# A minibinder against a zinc ribbon domain-containing protein

The most distinctive residue of this site was a phenylalanine, set on a helix about one turn beyond an isoleucine and an arginine. It belonged to the target, a zinc ribbon domain-containing protein from Burkholderiales. All structures and outcomes here came from computation, and none from experiment.

Target sequence: MAVGIAAVVSCMGGESKPGASEKTPEQLAAEEAACKADLQCWGDKNLIRATFACVPEVERQAKYSHKWIDGTLEPKFERFRWANKEHSVLTYLGDKVQFQNGFGAYQNVSYQCDYDPVAGKVLAVRTAAGRL

Starting minibinder, 79 residues: DDDDDDERRRLLDDDEVIDLKKNKKRRLAVIVAVLLQPAYEYYKKLKKKNGGKDDDDDEEILEYLMEIAEELVEKILNN

Predicted starting complex, target first:
Amino acid sequence: MAVGIAAVVSCMGGESKPGASEKTPEQLAAEEAACKADLQCWGDKNLIRATFACVPEVERQAKYSHKWIDGTLEPKFERFRWANKEHSVLTYLGDKVQFQNGFGAYQNVSYQCDYDPVAGKVLAVRTAAGRL
Amino acid sequence: DDDDDDERRRLLDDDEVIDLKKNKKRRLAVIVAVLLQPAYEYYKKLKKKNGGKDDDDDEEILEYLMEIAEELVEKILNN
């Protein structure tokens, strides 16, 4: 499946682009710094890594079983904001999980995950009953 | 109608929230991103079935897939 994603990228870009080798290290660093200052850019860029890091931590908040209820093409984290702008830390938010209660019923849970892309780690997770 | 000369209030004005659902182009980019997680889990499942168990190689493959997915998202968002 992952190989298929790579093949699609190549087809969508047409012929092999020299784009990966067009930018100097200085240009890449300047783009990174500019992106870090822009919530939309930084949040979009780190959505994938944040999702991979945050999902297990959200799951660990369940006392009993959990069930993800996101659709096939629906992201588990649909919103993000700054957690700490000066340190480039983001909060990713979602409401696509249910936690099983002590009676066996599944209840909707909203979650917030503070993710530090520079350190590559989750700083905190918060959950609450209900949807966003 | 805010007092806009208070530097401490500027630090507290970080309640801006980006919602991925509000833009079709951004939602398409997210679709690419969300497919990566199940694809990686499926790859790990297949590798385990074939007797593989090398965690370091798995992390390297994940990083490669993330880089590809990030480039694809960037192209979608910039086009």

The binder's second and third helices lay against the target helix bearing D44, I48, R49 and F52, while a binder loop ran along the target strand from E78 to R81. Each mutant carried one or more swaps in the binder and was compared with the parent sequence, meaning the best design up to that point.

## The hydrophobic face of the target helix

The first mutant carried L36→V and M66→I, and the predicted verdict was a greatly improved binder. Binder L36, in helix 2, had rested on target F52, and valine touched target I48 as well. In helix 3, isoleucine kept methionine's contacts with target I48, R49 and F52, while elsewhere binder R26 stopped packing against target D44. Compact, branched side chains may have fitted this face more snugly, though neither swap could be credited alone. Both entered the parent sequence.

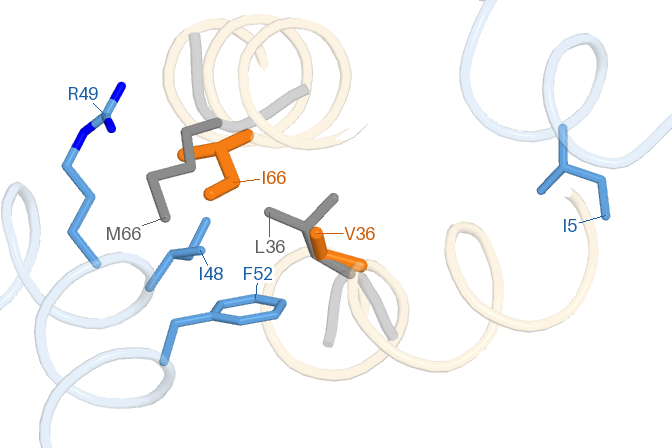
M66→I and L36→V near target I5, I48, R49 and F52, with old side chains in gray, new ones in orange and target residues in blue. Throughout, dashed lines are the polar contacts of just the one model drawn; the text goes by what most predictions agree on, which may be fewer bonds.

After D4→L and A29→I, predicted affinity increased. Position 4, in helix 1, made no lasting contact before or after. In helix 2, isoleucine reached target D44, which alanine had not. Binder A33 gained target L47, and binder R26 regained its packing on target D44 and hydrogen-bonded to target Q40, although binder I31 left target L73. Filling space beside D44 was a plausible but unisolated cause. Both swaps were kept.

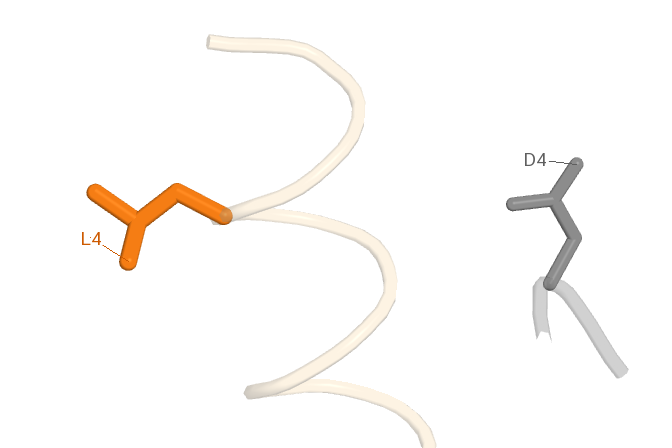
D4→L, with the old binder overlaid on the new pose and no target residue near enough to draw.

## The strand edge and the flanking charges

The mutant with L20→K, V36→L and E74→Y fell far short of the parent sequence in predicted binding. It had no reliable pose, so only the old contacts could be read. Binder L20, in the loop, had nestled among target L47, E78 and F80, with a backbone hydrogen bond to E78. Binder V36 had lain on target F52, and binder E74 had only grazed target K45. A lysine charge in a largely hydrophobic niche was a likely cost, but the other swaps may have contributed. None was kept.

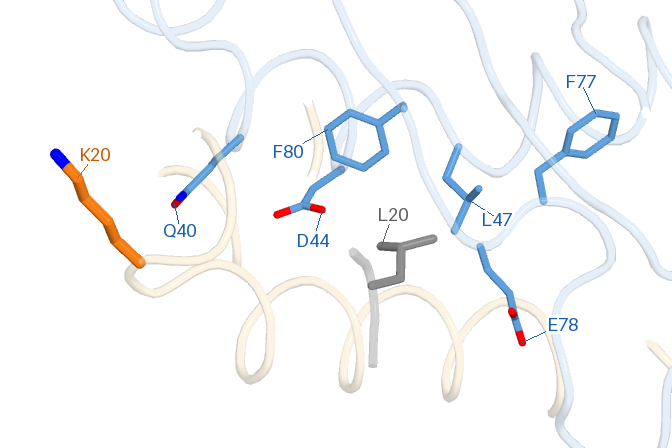
L20→K overlaid on the earlier pose, near target D44, L47, F77, E78 and F80.

With E16→D, L35→Q and E67→V, the interface was predicted to bind about as before. The shorter acid at loop position 16 still brushed target L39, F80 and R81. Glutamine 35, in helix 2, skimmed target L73, where leucine had held no lasting contact, and position 67, in helix 3, stayed at the fringe of target R49. Such marginal contacts probably had little to gain or lose. The parent sequence stood.

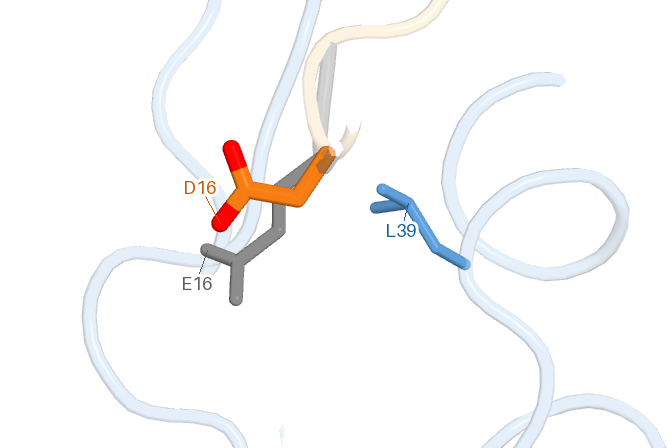
E16→D beside target L39.

For E63→V with E70→N, the computed verdict was a severely impaired binder. Both glutamates had extended from helix 3 to form salt bridges with target R49, and E70 had also packed against it. Neither replacement carried a charge, and the mutant found no dependable pose. Losing the acidic partners of that arginine was the natural explanation, though the cost could not be divided between the swaps. Both were dropped.

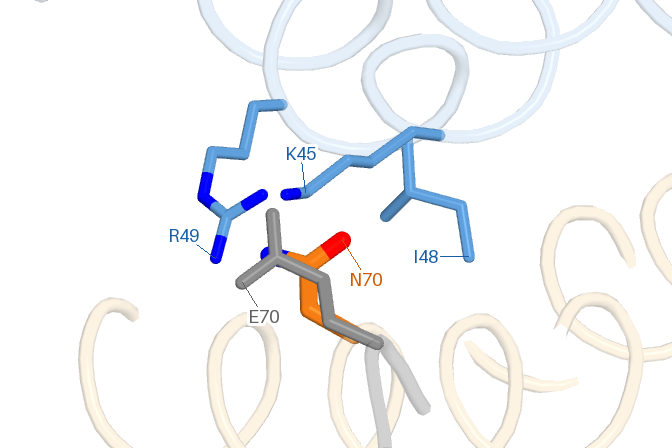
E70→N near target K45, I48 and R49.

Predicted affinity was essentially maintained after V17→I. This loop residue lay against target R79 and R81 as either valine or isoleucine. Arginine stems offer some nonpolar surface, but the added carbon apparently found little more to cover. The parent sequence kept valine.

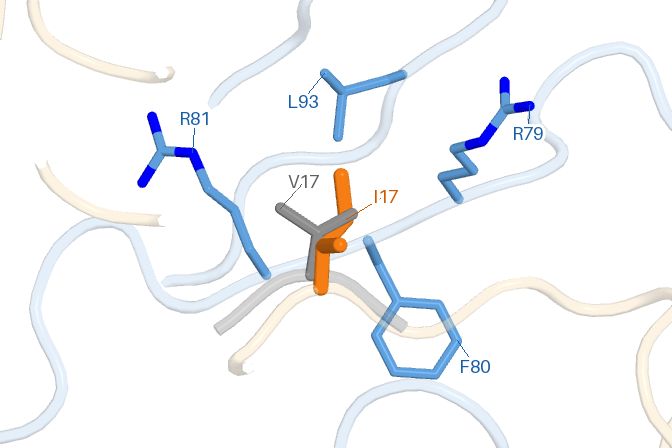
V17→I near target R79, F80, R81 and L93.

## Around target D44 and L47

The mutant carrying R26→W and V32→M, both in helix 2, underperformed the parent sequence in predicted binding. Binder R26 had formed a salt bridge with target D44 and a hydrogen bond with target Q40, packing on both, whereas tryptophan held no lasting contact. Position 32 only grazed target I48 either way. The pose shifted, and binder N23 picked up a hydrogen bond to target D44, but binder A33 and V34 lost target L47 and P75, respectively. This polar spot probably suited a cation better than an aromatic ring. Neither swap was retained.

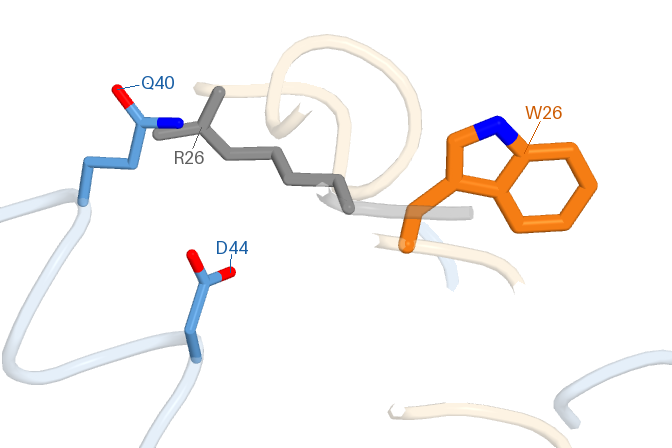
R26→W beside target Q40 and D44.

With R9→W and I29→H, the interface was expected to bind worse. Binder R9, in helix 1, had made no lasting contact, while tryptophan reached a separate patch including target L93, Y111 and L132. Histidine 29 still packed on target D44 and added a hydrogen bond to it. However, the pose moved, binder R26 lost its hydrogen bond to target Q40, and binder L77 left target K45. The new contacts may have come at the expense of the established fit. Both swaps were discarded.

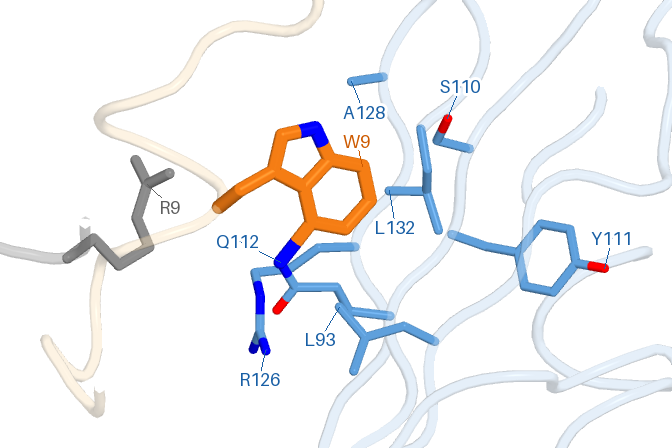
R9→W, with the old binder overlaid on the new pose, near target L93, Y111, Q112 and L132.

The predicted verdict on A33→E was a badly impaired binder. Alanine, in helix 2, had sat against target L47 and I48. Glutamate kept I48 but traded L47 for target T51, and the binder shifted, losing contacts from its D19, V34 and L62 while gaining others. As the only swap, it accounted for the loss, probably by forcing a longer, charged side chain into a tight hydrophobic space. Alanine stayed.

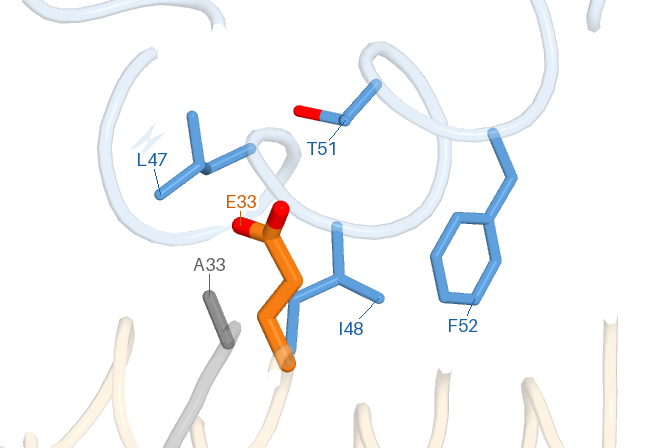
A33→E among target L47, I48, T51 and F52.

## Helix 3 against the target's charged residues

Predicted affinity decreased sharply after Y64→Q and L77→N. Position 64 had no lasting target contact in either form. Binder L77 had lain across target D44 and K45, whereas asparagine hydrogen-bonded to D44 and lost K45. Further along, binder L62 left target F52 and binder I66 left target I48. A hydrogen bond may have been poor payment for leucine's packing, although removing tyrosine could also have unsettled the binder's own fold. The parent sequence was unchanged.

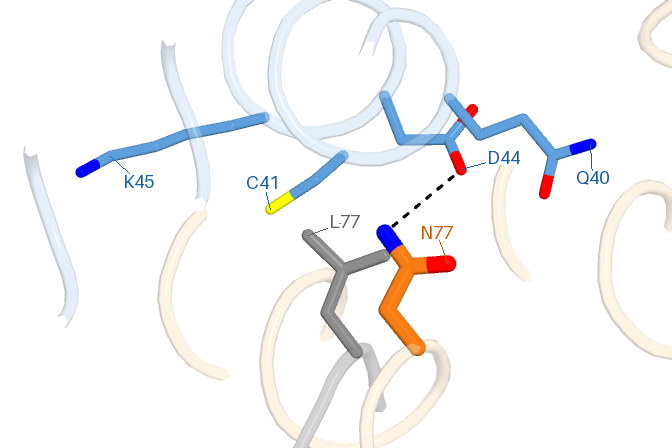
L77→N near target Q40, C41, D44 and K45.

The mutant bearing L35→A, Y42→F and E74→D roughly matched the parent sequence in predicted binding. Positions 35 and 42, in helix 2, stayed clear of the target. Aspartate 74 formed a salt bridge with target K45, which glutamate had merely brushed. Ion pairs at an interface's edge compete with water, which may explain why no benefit appeared. These swaps were not adopted.

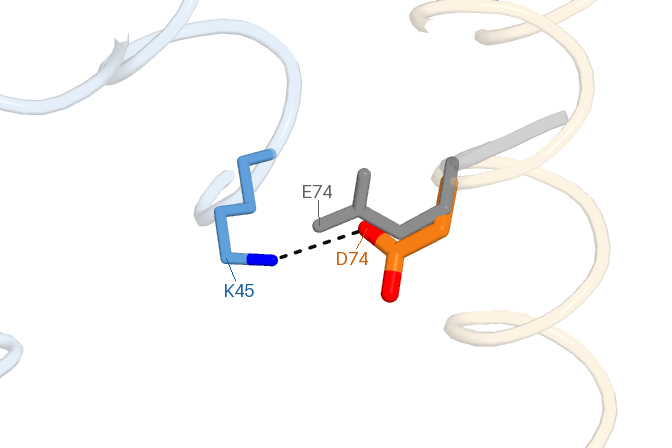
E74→D beside target K45.

With L35→I, E63→D and A69→F, the modelled interface bound worse. Position 35 again made no lasting contact, and phenylalanine 69 lost alanine's faint touch on target I48. Aspartate 63 preserved the salt bridge with target R49, yet the pose shifted. Binder L20 left target F80, and binder R26 left target Q40 and paired with target E78. Either the shorter acid or the bulky ring might have displaced the helices. All three swaps were set aside.

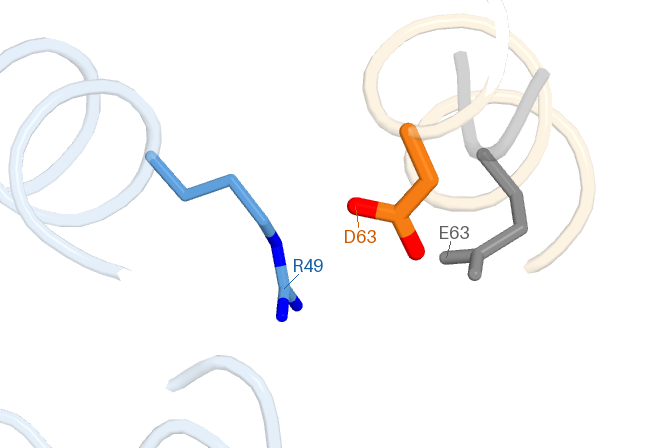
E63→D beside target R49, with the old binder overlaid on the new pose.

## The binder loop and the helical contacts

For D13→G, V17→I and I18→L, the computed verdict was an equivalent binder. Position 13, in helix 1, stayed off the target, and isoleucine 17 again lay on target R79 and R81. Leucine 18 reproduced isoleucine's packing on target L39, Q40 and F80 and its backbone hydrogen bond to F80. Conservative swaps could plausibly preserve such a backbone pairing. The parent sequence remained in place.

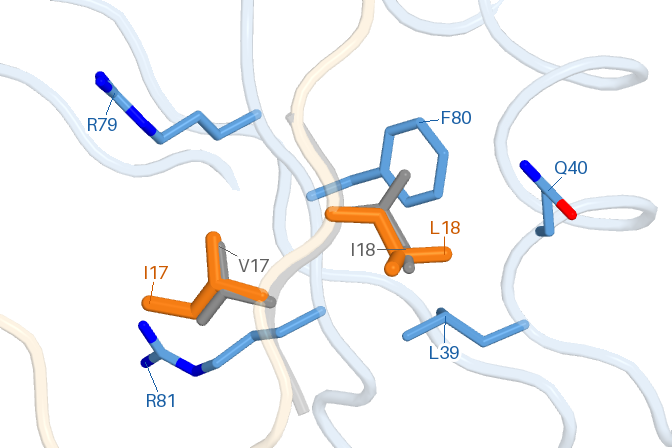
I18→L and V17→I near target L39, Q40, R79, F80 and R81.

Predicted affinity dropped steeply after E63→Y. Binder E63 had paired with target R49, and tyrosine made no lasting contact at all. This lone swap isolated a position that had previously changed only in company. It suggested that an acid mattered here, since valine had also appeared in a much poorer mutant, while the aspartate mutant kept the bridge and lost less. Glutamate was retained.

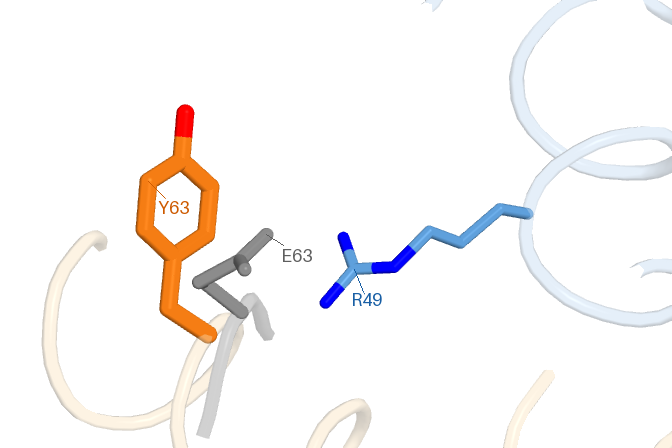
E63→Y beside target R49.

The mutant with L11→M, I18→L and N23→S outperformed the parent sequence in predicted binding. Methionine 11, in helix 1, grazed target R81, where leucine had made no lasting contact, and loop position 23 stayed off the target. Leucine 18 now packed on target L47, E78 and F80 and hydrogen-bonded to the E78 backbone, the role earlier played by binder L20. Binder V17 lost target R81, and binder D19 lost its salt bridge with target R79. The loop had apparently slid along the strand by two residues. Because I18→L had earlier caused no such slide, the gain could not be assigned to it alone. All three swaps entered the parent sequence.

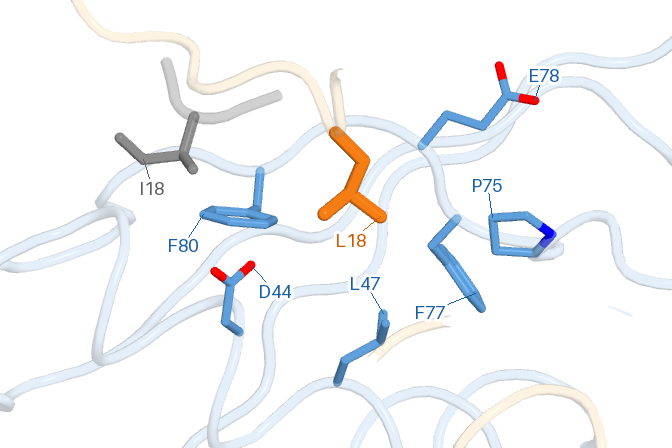
I18→L, with the old binder overlaid on the new pose, near target L47, P75, E78 and F80.

With I31→L, the interface was predicted to bind better. Neither side chain at this helix 2 position held a lasting target contact, and the only change was that binder L18 stopped packing on target F80. The contacts did not explain the gain, though leucine generally suits helices better than isoleucine. The swap was kept.

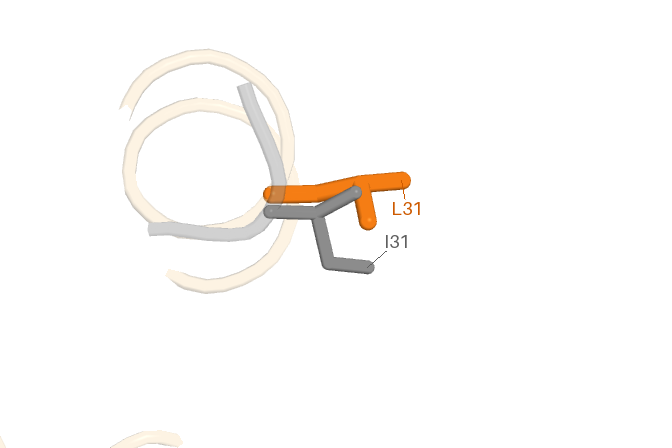
I31→L, with no target residue near enough to draw.

## What this target asks of a binder

That mutant was the best design overall, with a confidently modelled interface and predicted binding far better than at the start. It carried D4→L, L11→M, I18→L, N23→S, A29→I, I31→L, L36→V and M66→I.

Final sequence: DDDLDDERRRMLDDDEVLDLKKSKKRRLIVLVAVLVQPAYEYYKKLKKKNGGKDDDDDEEILEYLIEIAEELVEKILNN

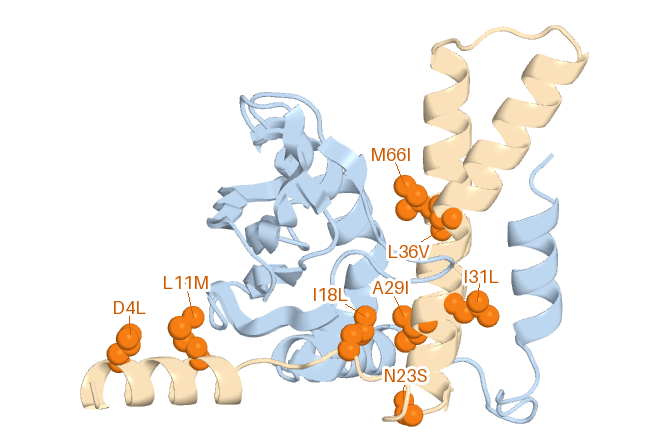
The whole final complex, with the target in pale blue, the binder in pale orange and side chains that differ from the start as orange spheres.

The predictions favored a compact hydrophobic centre, with binder A33 against target L47 and I48, and binder V36 and I66 against target F52. Around it they favored binder E63 and E70 opposite target R49, binder R26 and I29 at target D44, and binder L77 against target K45. At the strand, the final model paired the backbones of binder E16 and L18 with target F80 and E78, respectively, and placed that leucine beside target L47.

The clearest things to avoid, each tested alone, were glutamate at binder position 33 and tyrosine in place of the acid at 63. Combined swaps also argued against a charge in place of the loop leucine facing target L47, an aromatic at binder position 26, or a polar residue at 77. Extra hydrogen bonds and peripheral salt bridges brought no predicted advantage in the mutants that lost central packing or left it unchanged, so the predictions favored securing that packing and the main charge pairs first.